Client: The target is a stress-response A/B barrel domain-containing protein.

Its sequence: MIRHCVFIRFKPTISPAYKAELFNEIDSLKDRLPGMAAVHIGTNVSPEEGMDKGFGDGFIVDFEDSFSRDAYLADPEHRETGARLVAAAEGGIAGILVYDLETDD

The starting minibinder: SALSEEESLAEIREVLRRRLPALAARDAARVERIARELYAGFRAPFEGAREQGGREATEDQERRFAQRYAELRLERDPEYRRLLAEQ

Structure prediction before any mutation:
Amino acid sequence: MIRHCVFIRFKPTISPAYKAELFNEIDSLKDRLPGMAAVHIGTNVSPEEGMDKGFGDGFIVDFEDSFSRDAYLADPEHRETGARLVAAAEGGIAGILVYDLETDD
Amino acid sequence: SALSEEESLAEIREVLRRRLPALAARDAARVERIARELYAGFRAPFEGAREQGGREATEDQERRFAQRYAELRLERDPEYRRLLAEQ
Repeated sequence: MIRHCVFIRFKPTISPAYKAELFNEIDSLKDRLPGMAAVHIGTNVSPEEGMDKGFGDGFIVDFEDSFSRDAYLADPEHRETGARLVAAAEGGIAGILVYDLETDD
Repeated sequence: SALSEEESLAEIREVLRRRLPALAARDAARVERIARELYAGFRAPFEGAREQGGREATEDQERRFAQRYAELRLERDPEYRRLLAEQ
């Protein structure tokens, strides 16, 4: 399994409703793209204050395998939502942290 | 890609024969058109995508994806859902 982690430092002008809209678009891709086993959306709830480097919102997509992750990344609707996420992030791509974990499950 | 075009089409055709058996019996040409439409939708994003890093896919991963892509499209796309309802 691959856990595709995306953490975002949004511009301060971005509303909670718009964040939810963008994240729900990511979640909806599982209706067309197989191998998206789960989508976890949330905000940072860690009690370790100051350690998130401003990346306070994000999502995790659990992919069954690397092919499913690559198909998701290549999907045109994903790329459109991704461009809107970059535009909403503080400093563009500088405000987006992507980290893929490989797990045994 | 770990599969050739024909290997991917073979996986898609098998799903279509199983899910649209009445259409496959009476209109093989239409089933073949649907198979090629699904294959094009499956492959087109990769033709425009930047090179991706990470682990290379196996044949089994790509076969499973092709089969499940076809199933998901038949169940969710309004045009194909109508065909399913007619079986």

Consultant: All structures and binding outcomes here are computed predictions, not measurements.

Client: Binder Pro45 touches target Ala74 and Pro76, while binder Gln52 has no steady contact. Does P45L/Q52N weaken or strengthen the association?

Consultant: It is predicted to strengthen it, and this becomes the working design. From helix 3, Leu45 meets target Leu33 and Pro34, while Asn52 hydrogen-bonds to target Arg79 and the Ala74 backbone. Either mutation could be responsible.

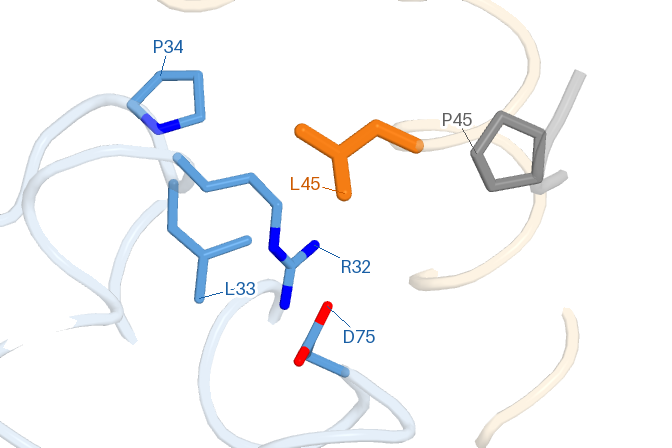
P45L near target Leu33 and Pro34, with the old binder overlaid on the new pose: old side chain gray, new orange, target residues blue. In every panel, a dashed line is a polar contact in that particular model; some don't hold up in repeat predictions, and the text doesn't count them.

Client: Binder Ala49 rests on target Ala71, and binder Asn52 makes those hydrogen bonds. Is A49F/N52I a poorer binder than the working design?

Consultant: Yes, far poorer in the prediction, with no reliable placement. Phenylalanine may crowd the interface, and isoleucine cannot make side-chain hydrogen bonds.

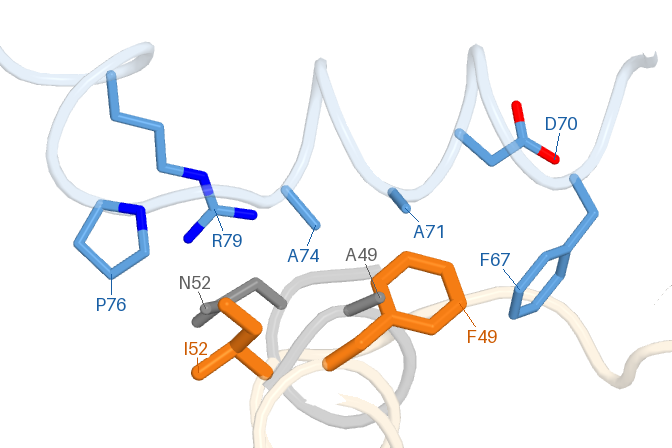
A49F/N52I near target Ala71, Ala74 and Arg79.

Client: In helix 4, binder Leu72 lies against target Asp31 through Pro34. Would L72E be a stronger or weaker candidate?

Consultant: Much weaker, the prediction suggests. No convincing complex emerges, perhaps because glutamate sacrifices nonpolar packing and repels target Asp31.

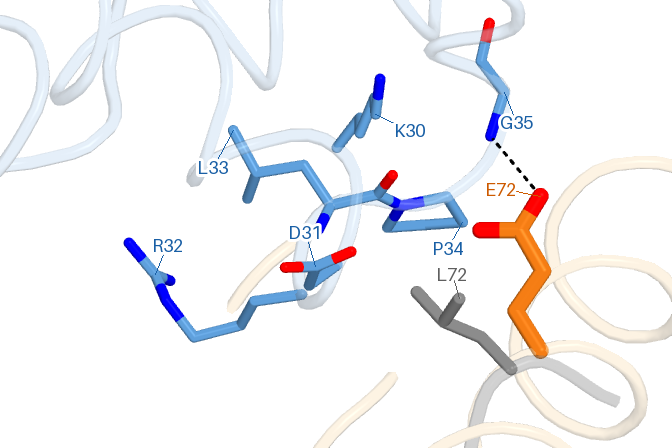
L72E beside target Lys30 through Gly35.

Client: Binder Ala57, in a loop, touches target Phe67. Would A57L hurt the grip?

Consultant: Yes, predicted binding drops sharply. The binder's placement becomes uncertain; leucine may be too large here.

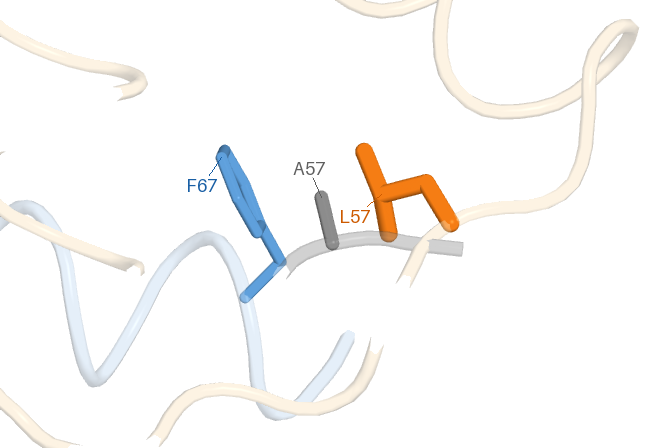
A57L beside target Phe67.

Client: Binder Phe65 contacts target Pro34, Phe67 and Ala71, and binder Leu72 covers target Asp31 through Pro34. Is F65D/L72V predicted to be an improvement?

Consultant: No, a large step backward, without a dependable complex. Burying a charge and shortening the leucine could both be costly.

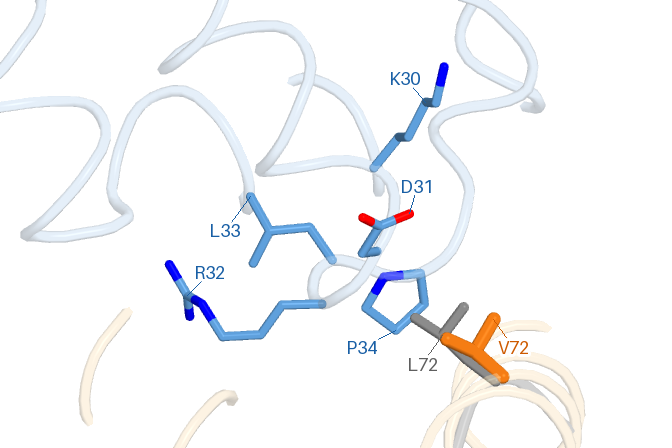
L72V overlaid on the earlier pose, near target Lys30 through Pro34.

Client: After A57M, which replaces the binder's alanine against target Phe67, how well does it bind?

Consultant: Probably far less well, and the modelled placement is unreliable. Even a flexible long chain seems hard to accommodate.

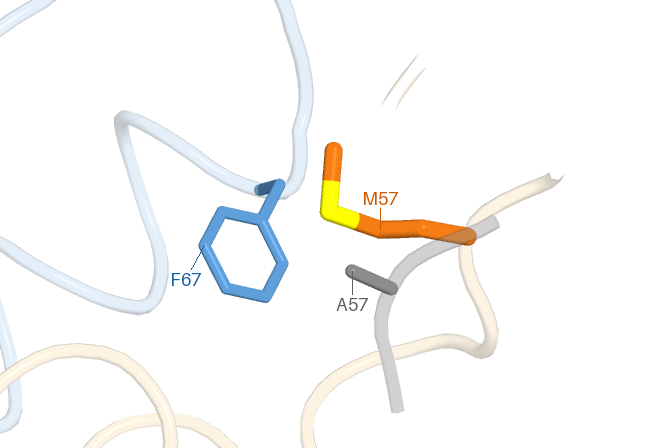
A57M beside target Phe67.

Client: Binder Arg68 touches target Pro34 and forms a salt bridge with Glu64; binder Arg76 pairs with target Asp31. Does R68F/R76D weaken or strengthen the association?

Consultant: It is predicted to weaken it greatly, leaving no trustworthy arrangement. Neither replacement can form those salt bridges, and aspartate probably repels target Asp31.

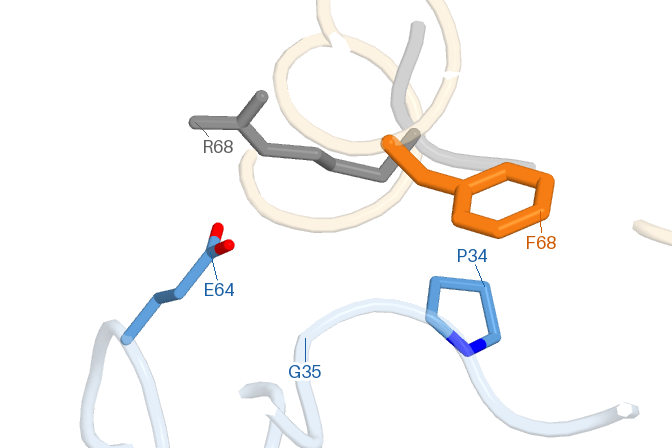
R68F overlaid on the earlier pose, near target Pro34, Gly35 and Glu64.

Client: Binder Gln61 hydrogen-bonds to target Ser66 and, like binder Phe65, touches target Phe67. Is Q61V/F65M a poorer binder?

Consultant: Yes, it is predicted to be poorer. Val61 keeps target Phe67 but loses the hydrogen bond. Met65 keeps target Pro34 and Phe67, trading Ala71 for Gly35 and Glu64. The missing bond or the missing ring could explain it.

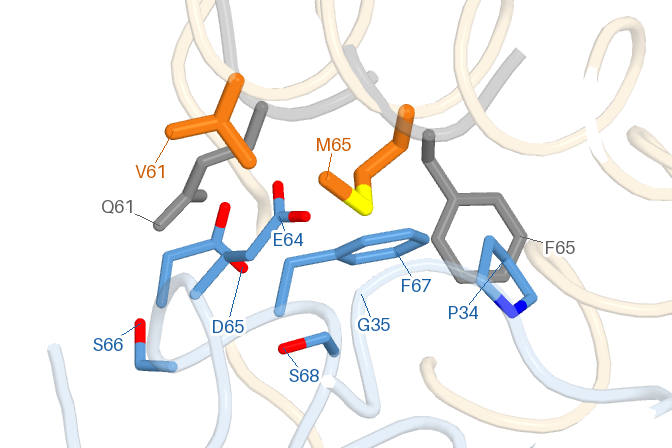
Q61V/F65M near target Pro34, Ser66 and Phe67.

Client: Would A57P, at the binder's loop alanine touching target Phe67, be a stronger or weaker candidate?

Consultant: Stronger, by prediction, so it joins the working design. Pro57 touches the same residue, so contacts alone don't explain the gain. Compact proline may stiffen the loop without the crowding suspected for leucine and methionine.

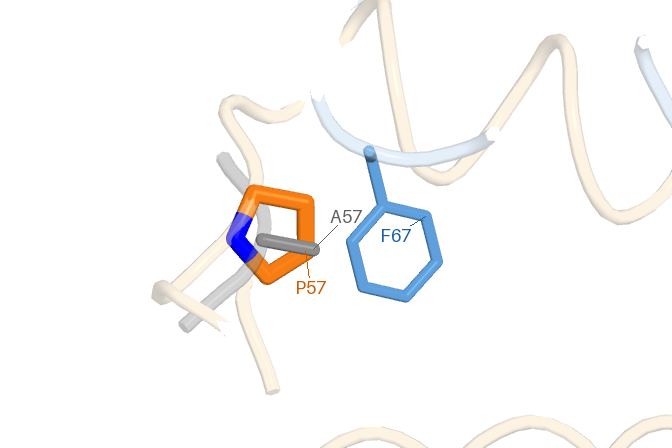
A57P beside target Phe67.

Client: Binder Phe65 sits among target Pro34, Phe67 and Ala71. Would F65Y hurt the grip?

Consultant: No, predicted binding holds steady. Tyrosine keeps those contacts, and its hydroxyl apparently adds little. Phe65 stays.

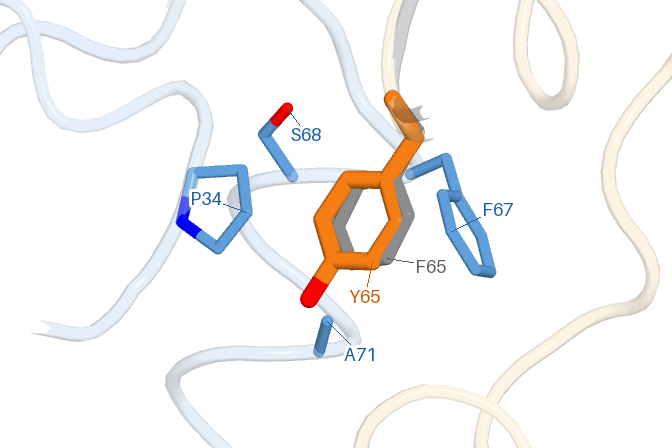
F65Y among target Pro34, Phe67, Ser68 and Ala71.

Client: Binder Phe46, in helix 3, leans on target Phe67. Is F46W predicted to improve on the working design?

Consultant: No, it is roughly equal and is not kept. Trp46 still meets target Phe67, so a larger ring seems to offer no net benefit.

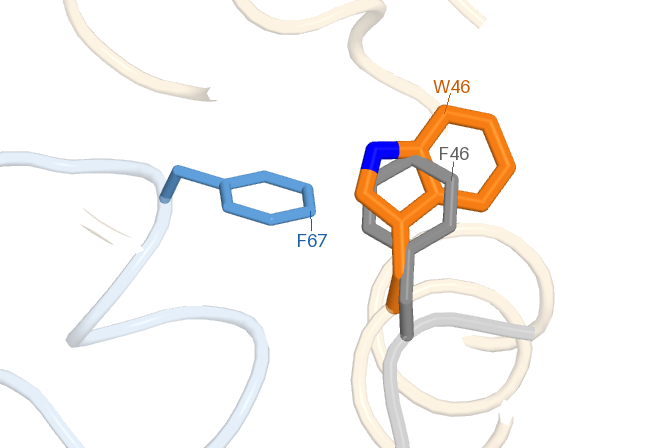
F46W beside target Phe67.

Client: Binder Arg76 forms a salt bridge with target Asp31. After R76A, how well does the design bind?

Consultant: Less well, the prediction suggests. Ala76 makes no lasting contact, and the lost charge pair is the likely cost.

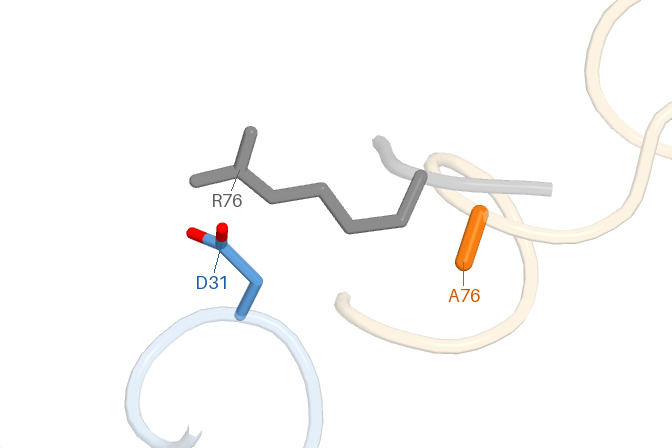
R76A beside target Asp31.

Client: Does F65V, replacing the binder's ring against target Pro34, Phe67 and Ala71, weaken or strengthen the association?

Consultant: It greatly weakens predicted binding. Val65 no longer reaches target Ala71, and binder Gln61 loses target Ser66 and Phe67. Valine probably underfills a space that suits an aromatic ring.

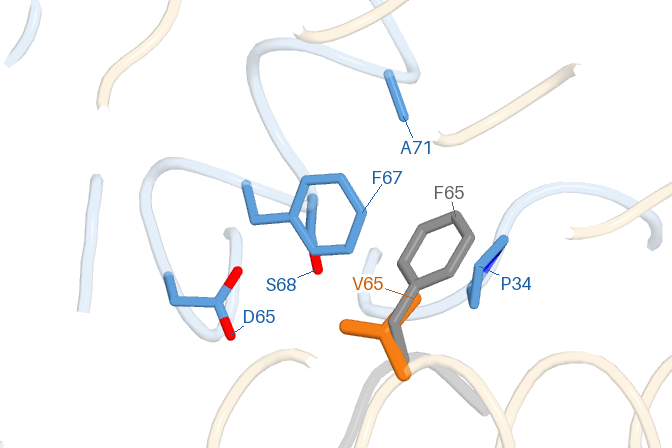
F65V among target Pro34, Phe67 and Ala71.

Client: Binder Ala49 now touches target Phe67 and Ala71. Is A49K a poorer binder?

Consultant: Yes, far poorer as modelled. Lys49 adds contacts with target Asp70 and Ala74, but squeezing a long, charged chain into a close fit probably outweighs them.

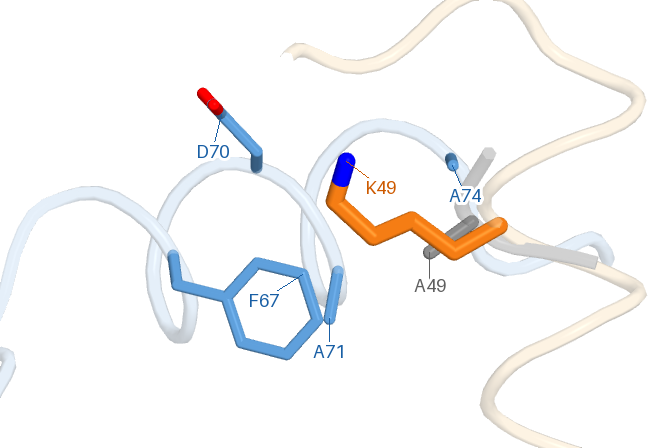
A49K near target Phe67, Asp70, Ala71 and Ala74.

Client: Binder Leu45 nestles against target Leu33 and Pro34. Would L45W be a stronger or weaker candidate?

Consultant: Much weaker, by prediction. Trp45 exchanges target Pro34 for Ala71, which binder Phe65 stops touching. The bulky ring may disturb neighboring packing, despite a new salt bridge from binder Arg55 to target Asp70.

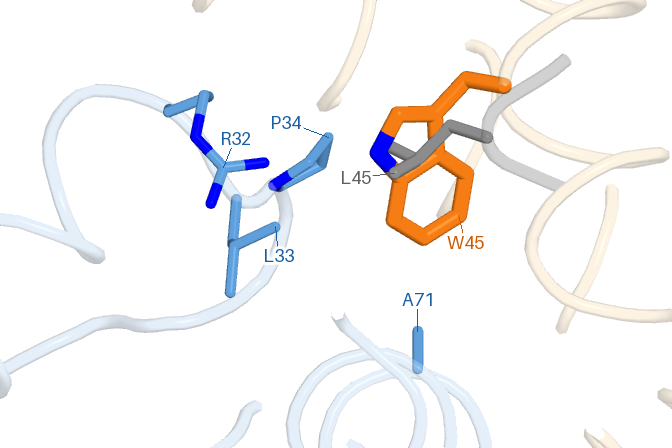
L45W near target Leu33, Pro34 and Ala71.

Client: In the binder's loop, Gly54 grazes target Asp70 and Pro57 meets target Phe67. Would G54N/P57W hurt the grip?

Consultant: Yes, predicted binding falls steeply, with no credible placement. That fits the apparent size limit at position 57, though losing glycine's backbone freedom may also matter.

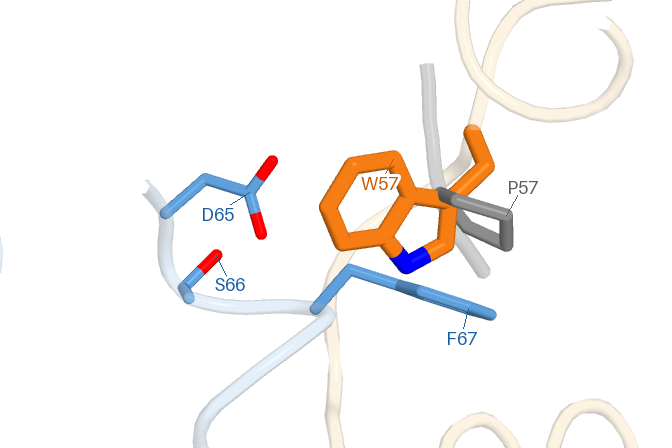
P57W near target Asp65, Ser66 and Phe67.

Client: Binder Phe46 touches target Phe67, and binder Arg76 pairs with target Asp31. Is F46A/R76K predicted to be an improvement?

Consultant: Yes, and both mutations enter the working design. Ala46 still touches target Phe67, Lys76 keeps the salt bridge, and binder Ala49 gains target Asp70. A smaller residue 46 may let the helix settle closer, but the mutations' effects cannot be separated.

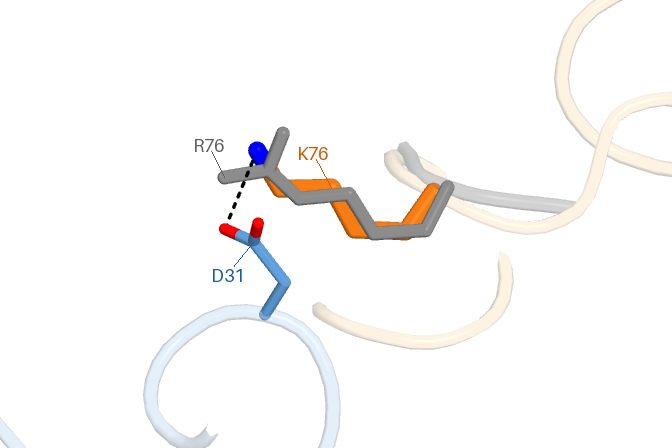
R76K beside target Asp31.

Client: Binder Asn52 touches target Ala74 and hydrogen-bonds to Arg79. After N52Q, how well does the design bind?

Consultant: Better, according to the prediction, so the mutation stays, restoring the starting residue. Gln52 keeps the bond to target Arg79 and lies against Asp70 and Leu73. It has no steady contact in the starting design, so the value of its longer reach probably depends on its surroundings.

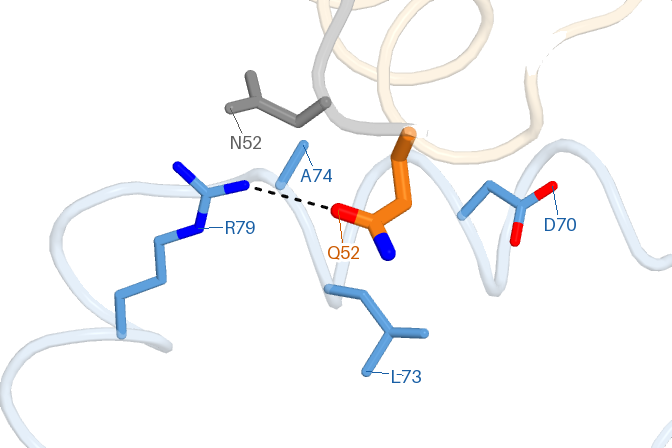
N52Q near target Asp70, Leu73, Ala74 and Arg79.

Client: Which design is best overall?

Consultant: This one, P45L/F46A/A57P/R76K relative to the start, with far better predicted binding and a confidently modelled interface.

Its sequence: SALSEEESLAEIREVLRRRLPALAARDAARVERIARELYAGFRALAEGAREQGGREPTEDQERRFAQRYAELRLEKDPEYRRLLAEQ

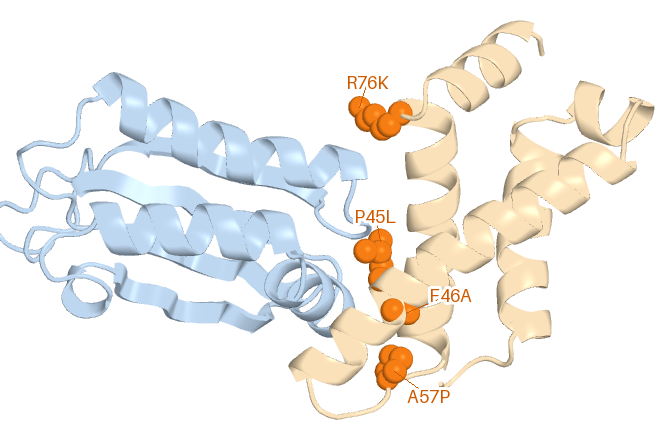
The final complex, target pale blue and binder pale orange, with side chains that differ from the start as orange spheres.

Client: What does this target want from a binder?

Consultant: The predictions favor snug nonpolar packing. An aromatic residue at binder position 65, phenylalanine or tyrosine, spans target Pro34, Phe67 and Ala71, while binder Leu45 and Leu72 cover the patch around target Leu33. Near target Phe67, compact binder residues fare best: alanine at 49 and proline at 57. Position 46 needs no ring.

Around that core, they favor glutamine at binder position 52 for target Arg79, and a positive charge at 76 for target Asp31. Binder Arg64 and Arg68 pair with target Asp65 and Glu64, though neither is tested alone. They disfavor bulk at binder positions 49 and 57, tryptophan at 45, a small residue at 65, and negative charge facing target Asp31.